# Substitutions in a minibinder against a Lentzea DUF6292 protein

The surface this minibinder covers is a stretch of β-strands and neighbouring loops on a DUF6292 domain-containing protein from Lentzea, where acidic and hydrophobic side chains mingle. The helical binder has 89 residues. All structures and rankings here come from computation, not from experiment.

Target sequence: MTTTTSPSDDRSALGRRAAPEKTSEGTHLLTSALDRYVRQVAGVLGVPVEGVSFEVTDTATAYIALGDRAAAFPGRDVMLVWSATQGWAVSIETEPGEPLIALGRLSGDVVQAPERVVSFVAESLARCEAQPSPVVRPPSMGWSDLAECMDHYTS

Starting binder, the first baseline: GIRRLLELVYERLRRARRTLLAARGPNAYYTYRRTKWTVRLAIEKLRRYRRELIENNAPEELPRFYERMIRRIRRLMDKIMADIRRLAQ

Backbone model:
């Protein structure tokens, strides 16, 4: 007998239903921390401010336009993106509204050391094929906690 | 809300248009790429909000409104990007 349970049964008992608390203080703290954290990562990668964006609204995301191309897709632009729910990922840029071509996702904590993010980018660009999405996601963190994690690396 | 999201998107697209029409060299290309990301995020948010409305049995005119806004954002982006490609490439 296969041990796979239905997705609804797997997740309902663990409180997956509640989103992490978003408050105006948490939003403000995360906006400031993400700004600093993303700038530090982009700075190590040599990406100018024009190629960097972040946004803290009902979601929290960041974008870094990578200058290097992937071995598997030498003619395509590549981006490094972050979100509060998915962490860091490297993707081929596609047109808005079209699916992304994911090259890799940094497993583990959503916030990680900038030097680990940089080595993850190098690993993703060197790979011969795109990587599948991770099977398991960590639970979402509250935005104040995310900001503290980011400040650990930027203070 | 949705109205604030749309206002933000339109503001960013107008600002990007001004910047890209004035920009030269590699900074324009980075700005172009960043703008595509902004539009992608907006479309993904609108699609998510539309799905949530449908799942919650909202009146059908609400999901249709979101579909119309996605089409408008795409048309505006296409117009801006066509202008910029003509000037930058």
């Amino acid at each position: 007998m296969t041990t796979t349970t239905s997705p609804s049964d797997d997740r309902s008992a663990l409180g997956r239903r509640a989103a992490p608390e978003k408050t105006s203080e948490g939003t403000h703290l995360l906006t400031s921390a993400l700004d600093r954290y993303v700038r530090q990562v982009a700075g190590v990668l040599g990406v100018p401010v024009e190629g960097v964006s972040f946004e803290v609204t009902d979601t929290a995301t960041a974008y870094i336009a990578l200058g290097d191309r992937a071995a598997a897709f030498p003619g395509r632009d590549v981006m490094l993106v972050w979100s509060a729910t998915q962490g860091w990922a490297v993707s081929i840029e596609t047109e808005p509204g079209e699916p992304l071509i994911a090259l890799g996702r940094l497993s583990g904590d959503v916030v990680q050391a900038p030097e680990r993010v940089v080595s993850f980018v190098a690993e993703s660009l060197a790979r011969c094929e795109a990587q599948p999405s991770p099977v398991v996601r960590p639970p979402s963190m509250g935005w104040s906690d995310l900001a503290e994690c980011m400040d650990h690396y930027t203070s | 809300g949705i109205r604030r999201l749309l206002e933000l998107v339109y503001e960013r697209l107008r600002r990007a248009r001004r910047t890209l029409l004035a920009a030269r060299g590699p900074n324009a290309y980075y700005t172009y790429r960043r703008t595509k990301w902004t539009v992608r995020l907006a479309i993904e948010k609108l699609r998510r909000y539309r799905r949530e409305l449908i799942e919650n049995n909202a009146p059908e005119e609400l999901p249709r409104f979101y579909e119309r806004m996605i089409r408008r954002i795409r048309r505006l982006m296409d117009k801006i990007m066509a202008d910029i490609r003509r000037l930058a490439q």

## L8R and R34Q

Binder L8, in helix 1, grazes target E55 and T57, while R34, in helix 2, hydrogen-bonds to the backbone of target V49, E50 and V52. How do L8R and R34Q fare?

The pair ranks better and becomes the baseline. R8 has no lasting contact, and Q34 keeps the E50 bond while resting against target S53 and Y63. These contacts do not explain the gain.

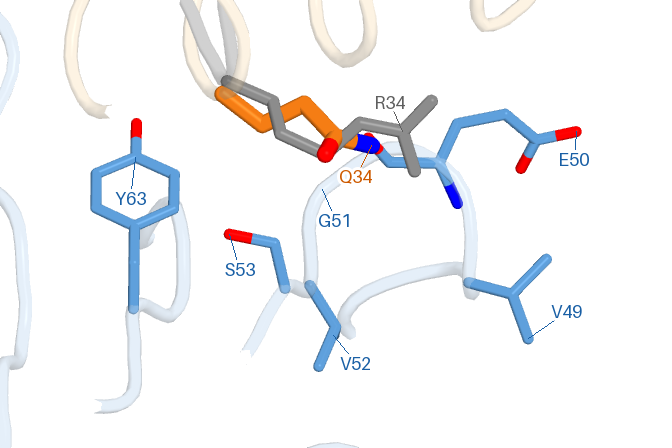
R34Q beside target E50, S53 and Y63, with the old side chain gray, the new one orange and target residues blue. Only one of the repeated predictions is pictured each time, with dashes for its possible hydrogen bonds; a bond that most other predictions lack is treated as absent in the text.

## Y30F and R33D

In helix 2, Y30 lies against target P48, E50, G51 and A65, and R33 forms salt bridges with target D77 and E93. What follows from Y30F with R33D?

The variant ranks far worse, and the baseline stays. The binder cannot be placed reliably, plausibly because aspartate repels the acids that arginine pairs with, though Y30F may contribute.

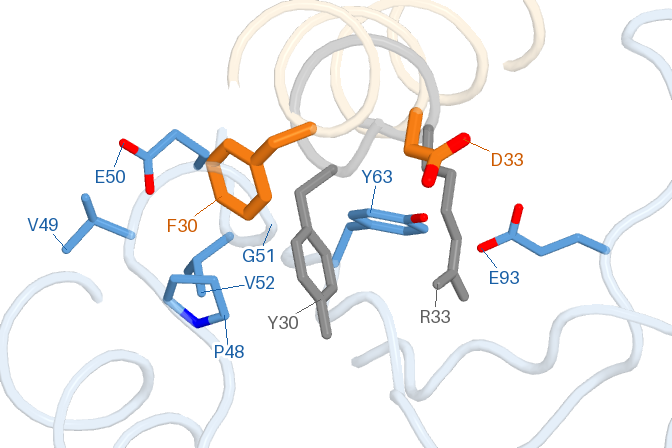
Y30F and R33D overlaid on the baseline pose, near target P48, E50, Y63 and E93.

## R12L and W37L

R12, in helix 1, brushes target F54 and E55, and W37, in helix 2, covers target Y63, M79 and V81. What if both become leucine?

This step underperforms heavily in silico. The binder shifts, L12 has no stable partner, and L37 reaches only Y63. Leucine is probably too small to span this hydrophobic patch on the strands.

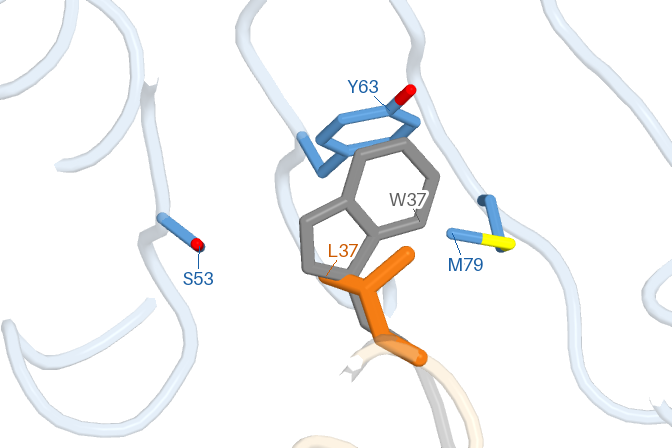
W37L with target S53, Y63 and M79.

## Y30A and L41I

Binder Y30 sits on target P48, E50, G51 and A65, while L41, further along helix 2, skims target E55 and T61. Where do Y30A and L41I leave the design?

It ranks worse. A30 touches only E50, I41 behaves much like leucine, and binder K45 loses its salt bridge to target E55. The missing ring is the likelier cause.

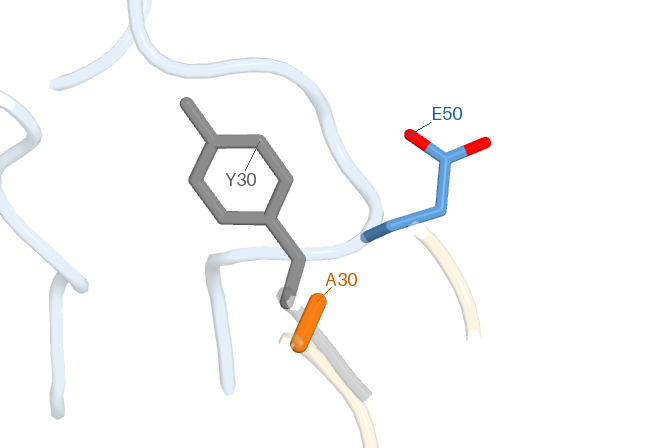
Y30A next to target E50.

## R12F, Y30H and R47Y

Binder R12 lightly meets target F54 and E55, Y30 spans target P48, E50, G51 and A65, and R47, in helix 2, bonds to the backbone of target G97. What comes of R12F, Y30H and R47Y?

Together they underperform the baseline in silico. Neither F12 nor Y47 holds a contact, and H30 no longer reaches A65. The smaller ring and the lost G97 bond may both matter.

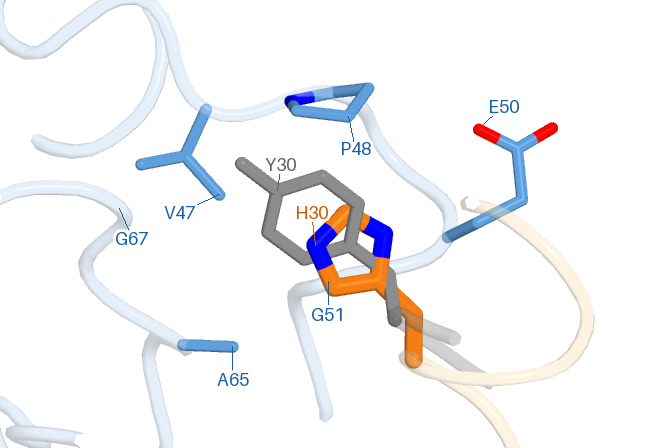
Y30H among target P48, E50, G51 and A65.

## V39E and K45G

On helix 2, V39 touches target P96, and K45 pairs with target E55 and D58 while hydrogen-bonding to T57. How does V39E with K45G compare?

The ranking is worse. E39 still touches P96, but G45 engages nothing. Removing a positive charge and adding a negative one probably suits this acidic surface poorly.

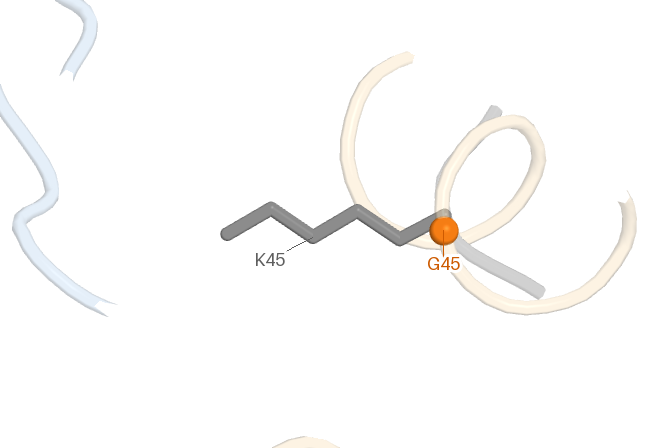
K45G, with no target residue near enough to draw.

## N27Y and R33F

Binder loop residue N27 contacts target P48 and E50. R33 bridges target D77 and E93 and bonds to the backbone of L66 and V78. What do N27Y and R33F do?

They rank far worse. The binder adopts a different pose in which neither ring holds on to the target. Phenylalanine offers neither charge nor side-chain hydrogen bonds, a likely reason, although N27Y could share responsibility.

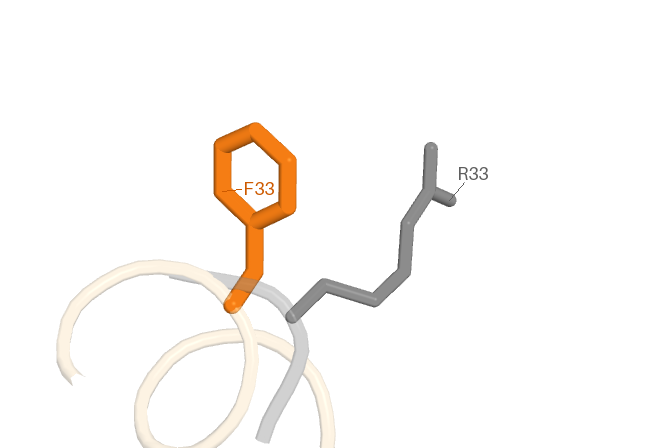
R33F, with no target residue within drawing range.

## Y10L and M77A

Binder Y10, in helix 1, and M77, in helix 3, make no persistent contact with the target. What is the effect of Y10L and M77A?

The variant outperforms the baseline in silico and replaces it. L10 and A77 also stay off the target, so direct contacts offer no explanation.

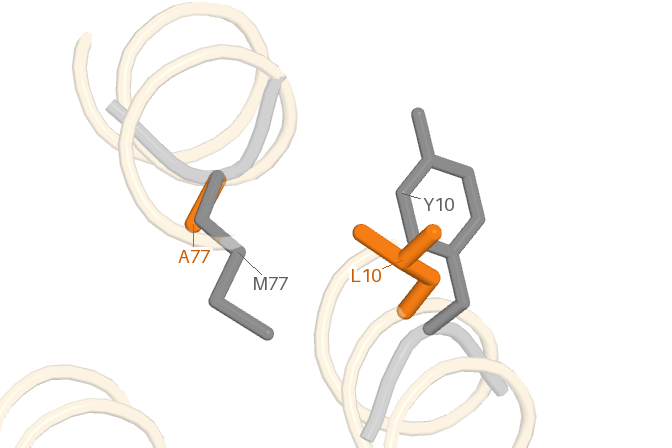
Y10L and M77A, with no target residue close enough to show.

## K36N and R40H

In helix 2, K36 pairs with target E95, and R40 hydrogen-bonds to the backbone of target T94, E95 and E98. How does the design respond to K36N and R40H?

It ranks far worse, and its position on the target becomes uncertain. The shorter, largely neutral side chains presumably cannot hold this acidic loop.

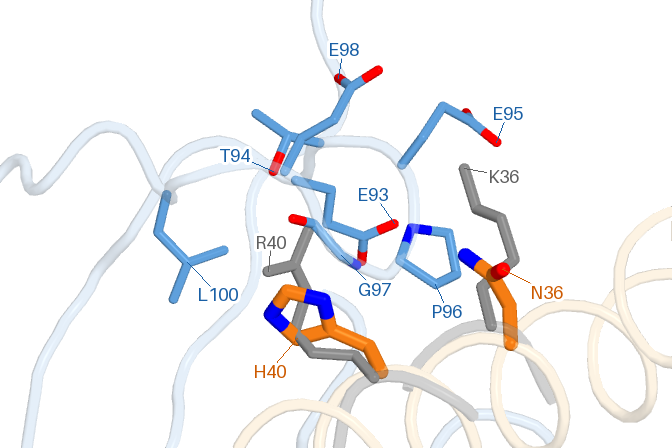
K36N and R40H overlaid on the baseline pose, by target T94, E95, P96 and E98.

## K45R and R48V

Binder K45 engages target E55, T57 and D58, and R48, a turn further on, also pairs with D58. What happens with K45R and R48V?

The step underperforms by a wide margin in silico. R45 keeps only the D58 bridge, V48 has no partner, and binder K36 loses target E95. Thinner charge pairing along helix 2 may be responsible, even though binder R8 picks up E55.

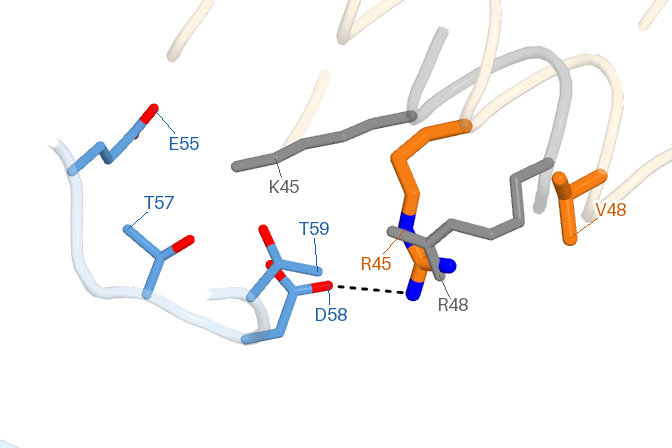
K45R and R48V with target E55, T57, D58 and T59.

## Y30E and Q34H

Binder Y30 rests on target P48, E50, G51 and A65, and Q34 bonds to the backbone of target E50 and V52. Where do Y30E and Q34H rank?

They come out far worse. H34 retains the E50 bond and touches more of the strands, while E30 bonds to the G51 backbone but gives up P48 and A65. Trading a ring for a negative charge beside target E50 is probably costly.

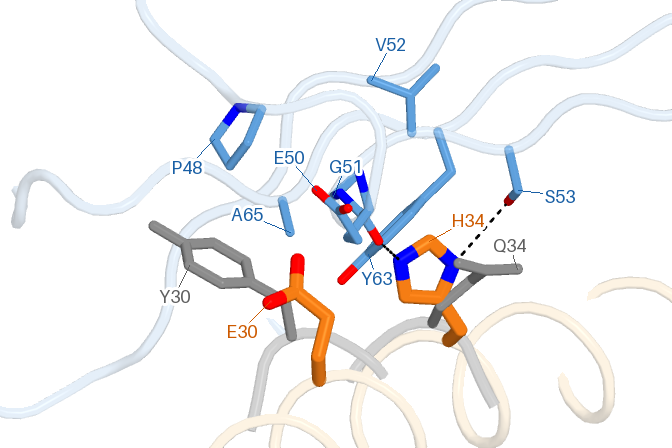
Y30E and Q34H near target P48, E50, G51, S53 and Y63.

## Q34M and R47S

Binder Q34 and R47 both hydrogen-bond to target backbone, the first at E50 and V52, the second at G97. What results from Q34M with R47S?

In silico, the variant greatly underperforms. M34 lies against target S53 and Y63, and S47 makes no lasting contact. Losing backbone bonds at two separate sites is a plausible cause.

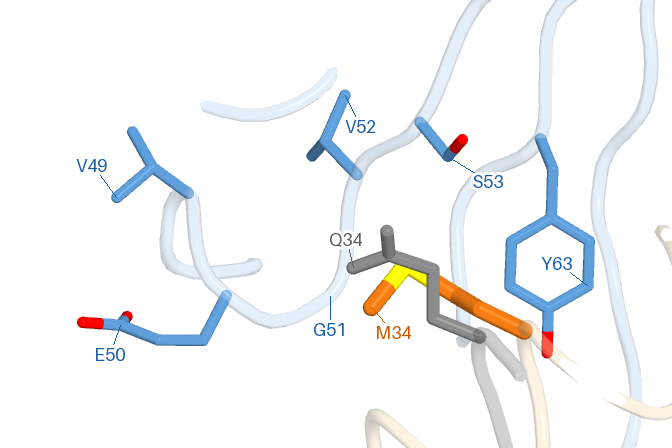
Q34M beside target E50, V52, S53 and Y63.

## Y30Q and R40P

Binder Y30 covers the patch around target P48, and R40 grips the target loop around E95. How do Y30Q and R40P perform?

This pair ranks far worse, with no dependable placement of the binder. Proline cannot supply arginine's hydrogen bonds and may distort helix 2, while losing the tyrosine ring could add to the cost.

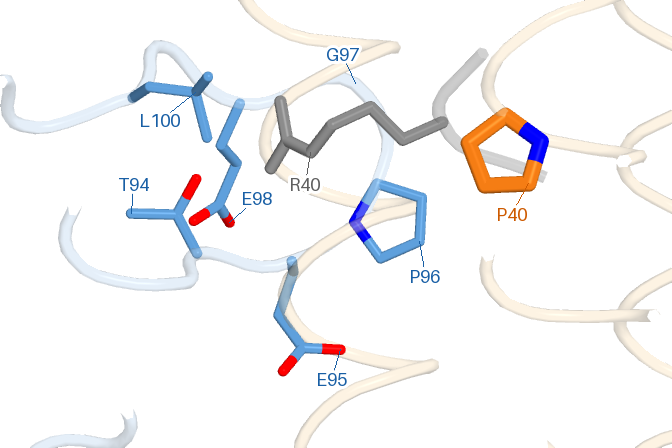
R40P overlaid on the baseline pose, with target T94, E95, P96 and E98.

## W37V and R40L

Binder W37 lies over target Y63, M79 and V81, and R40 bonds to target T94, E95 and E98. What do W37V and R40L bring?

They bring a far worse ranking. V37 touches target Y63, M79 and E93, and L40 touches target E93, T94 and L100. This packing apparently cannot replace the broad ring and the hydrogen bonds.

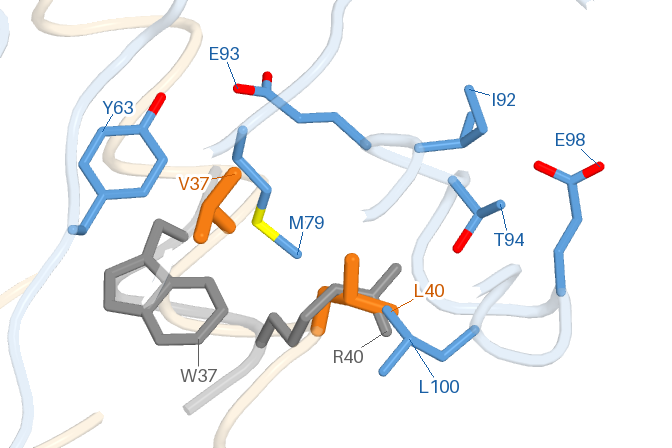
W37V and R40L among target Y63, M79, E93, T94 and L100.

## L41F and Y49A

Binder L41 just reaches target E55 and T61, and Y49, also in helix 2, hydrogen-bonds to target D58. How does L41F with Y49A measure up?

It ranks about level, so the baseline is kept. F41 settles against T61, A49 loses D58, and the salt bridges from binder K45 to E55 and R48 to D58 disappear. The new packing may offset these losses, or none may matter much.

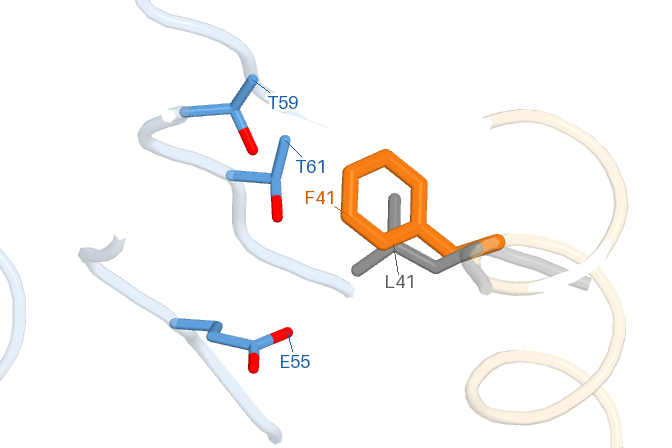
L41F with target E55, T59 and T61.

## R8A, Q34R and L41E

Binder R8 grazes target T57, Q34 bonds to the backbone of target E50 and V52, and L41 skims target E55 and T61. What follows from R8A, Q34R and L41E?

The trio outperforms the baseline in silico and is carried forward. A8 sits clear of the target, R34 adds a backbone bond to target V49, and E41 hydrogen-bonds to T61 despite the like charge of nearby E55. The added bonds may explain the gain, but no substitution is tested alone.

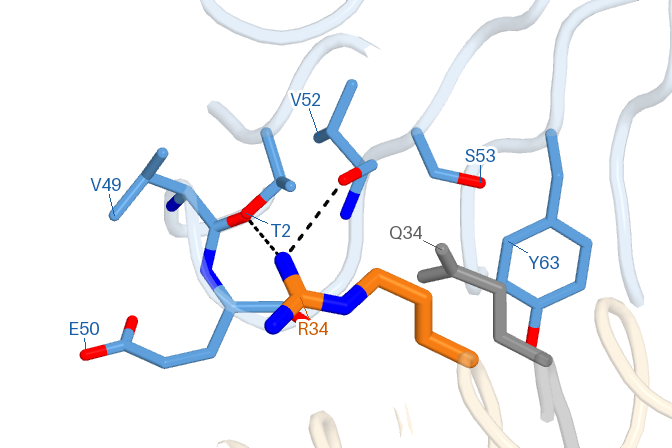
Q34R beside target V49, E50, V52, S53 and Y63.

## The resulting design

This last variant is the best overall and ranks far better than the start. It carries L8A, Y10L, L41E and M77A, with position 34 back to arginine.

Final sequence: GIRRLLEAVLERLRRARRTLLAARGPNAYYTYRRTKWTVREAIEKLRRYRRELIENNAPEELPRFYERMIRRIRRLADKIMADIRRLAQ

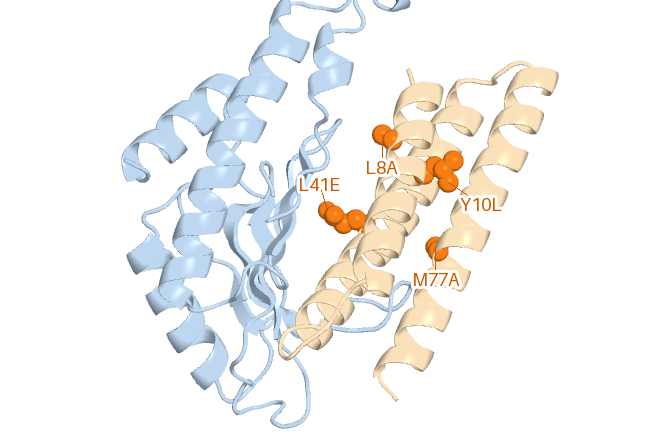
The whole complex, with the target pale blue, the binder pale orange and side chains that differ from the start as orange spheres.

## What this target wants from a binder

The predictions favor a helix of long, positively charged side chains around two aromatic anchors. Binder R33 pairs with target D77 and E93, and R40 bonds to the backbone of the target's E95 loop. Binder Y30 covers target P48 and A65, and W37 spans target Y63, M79 and V81. Position 34 appears to suit a flexible hydrogen-bond donor, arginine or glutamine.

Around this core, the modelled interface pairs binder K36, K45 and R48 with target E95, E55 and D58 respectively. Position 41 is more permissive, accepting phenylalanine or glutamate against target T61.

The predictions disfavor variants that shrink the rings at 30 and 37, remove arginine from 33 or 40, or put an acid at 30 or 33. Those lacking the positive charge at 36, 45, 47 or 48 also rank worse. Because every step combines substitutions, each preference remains an inference.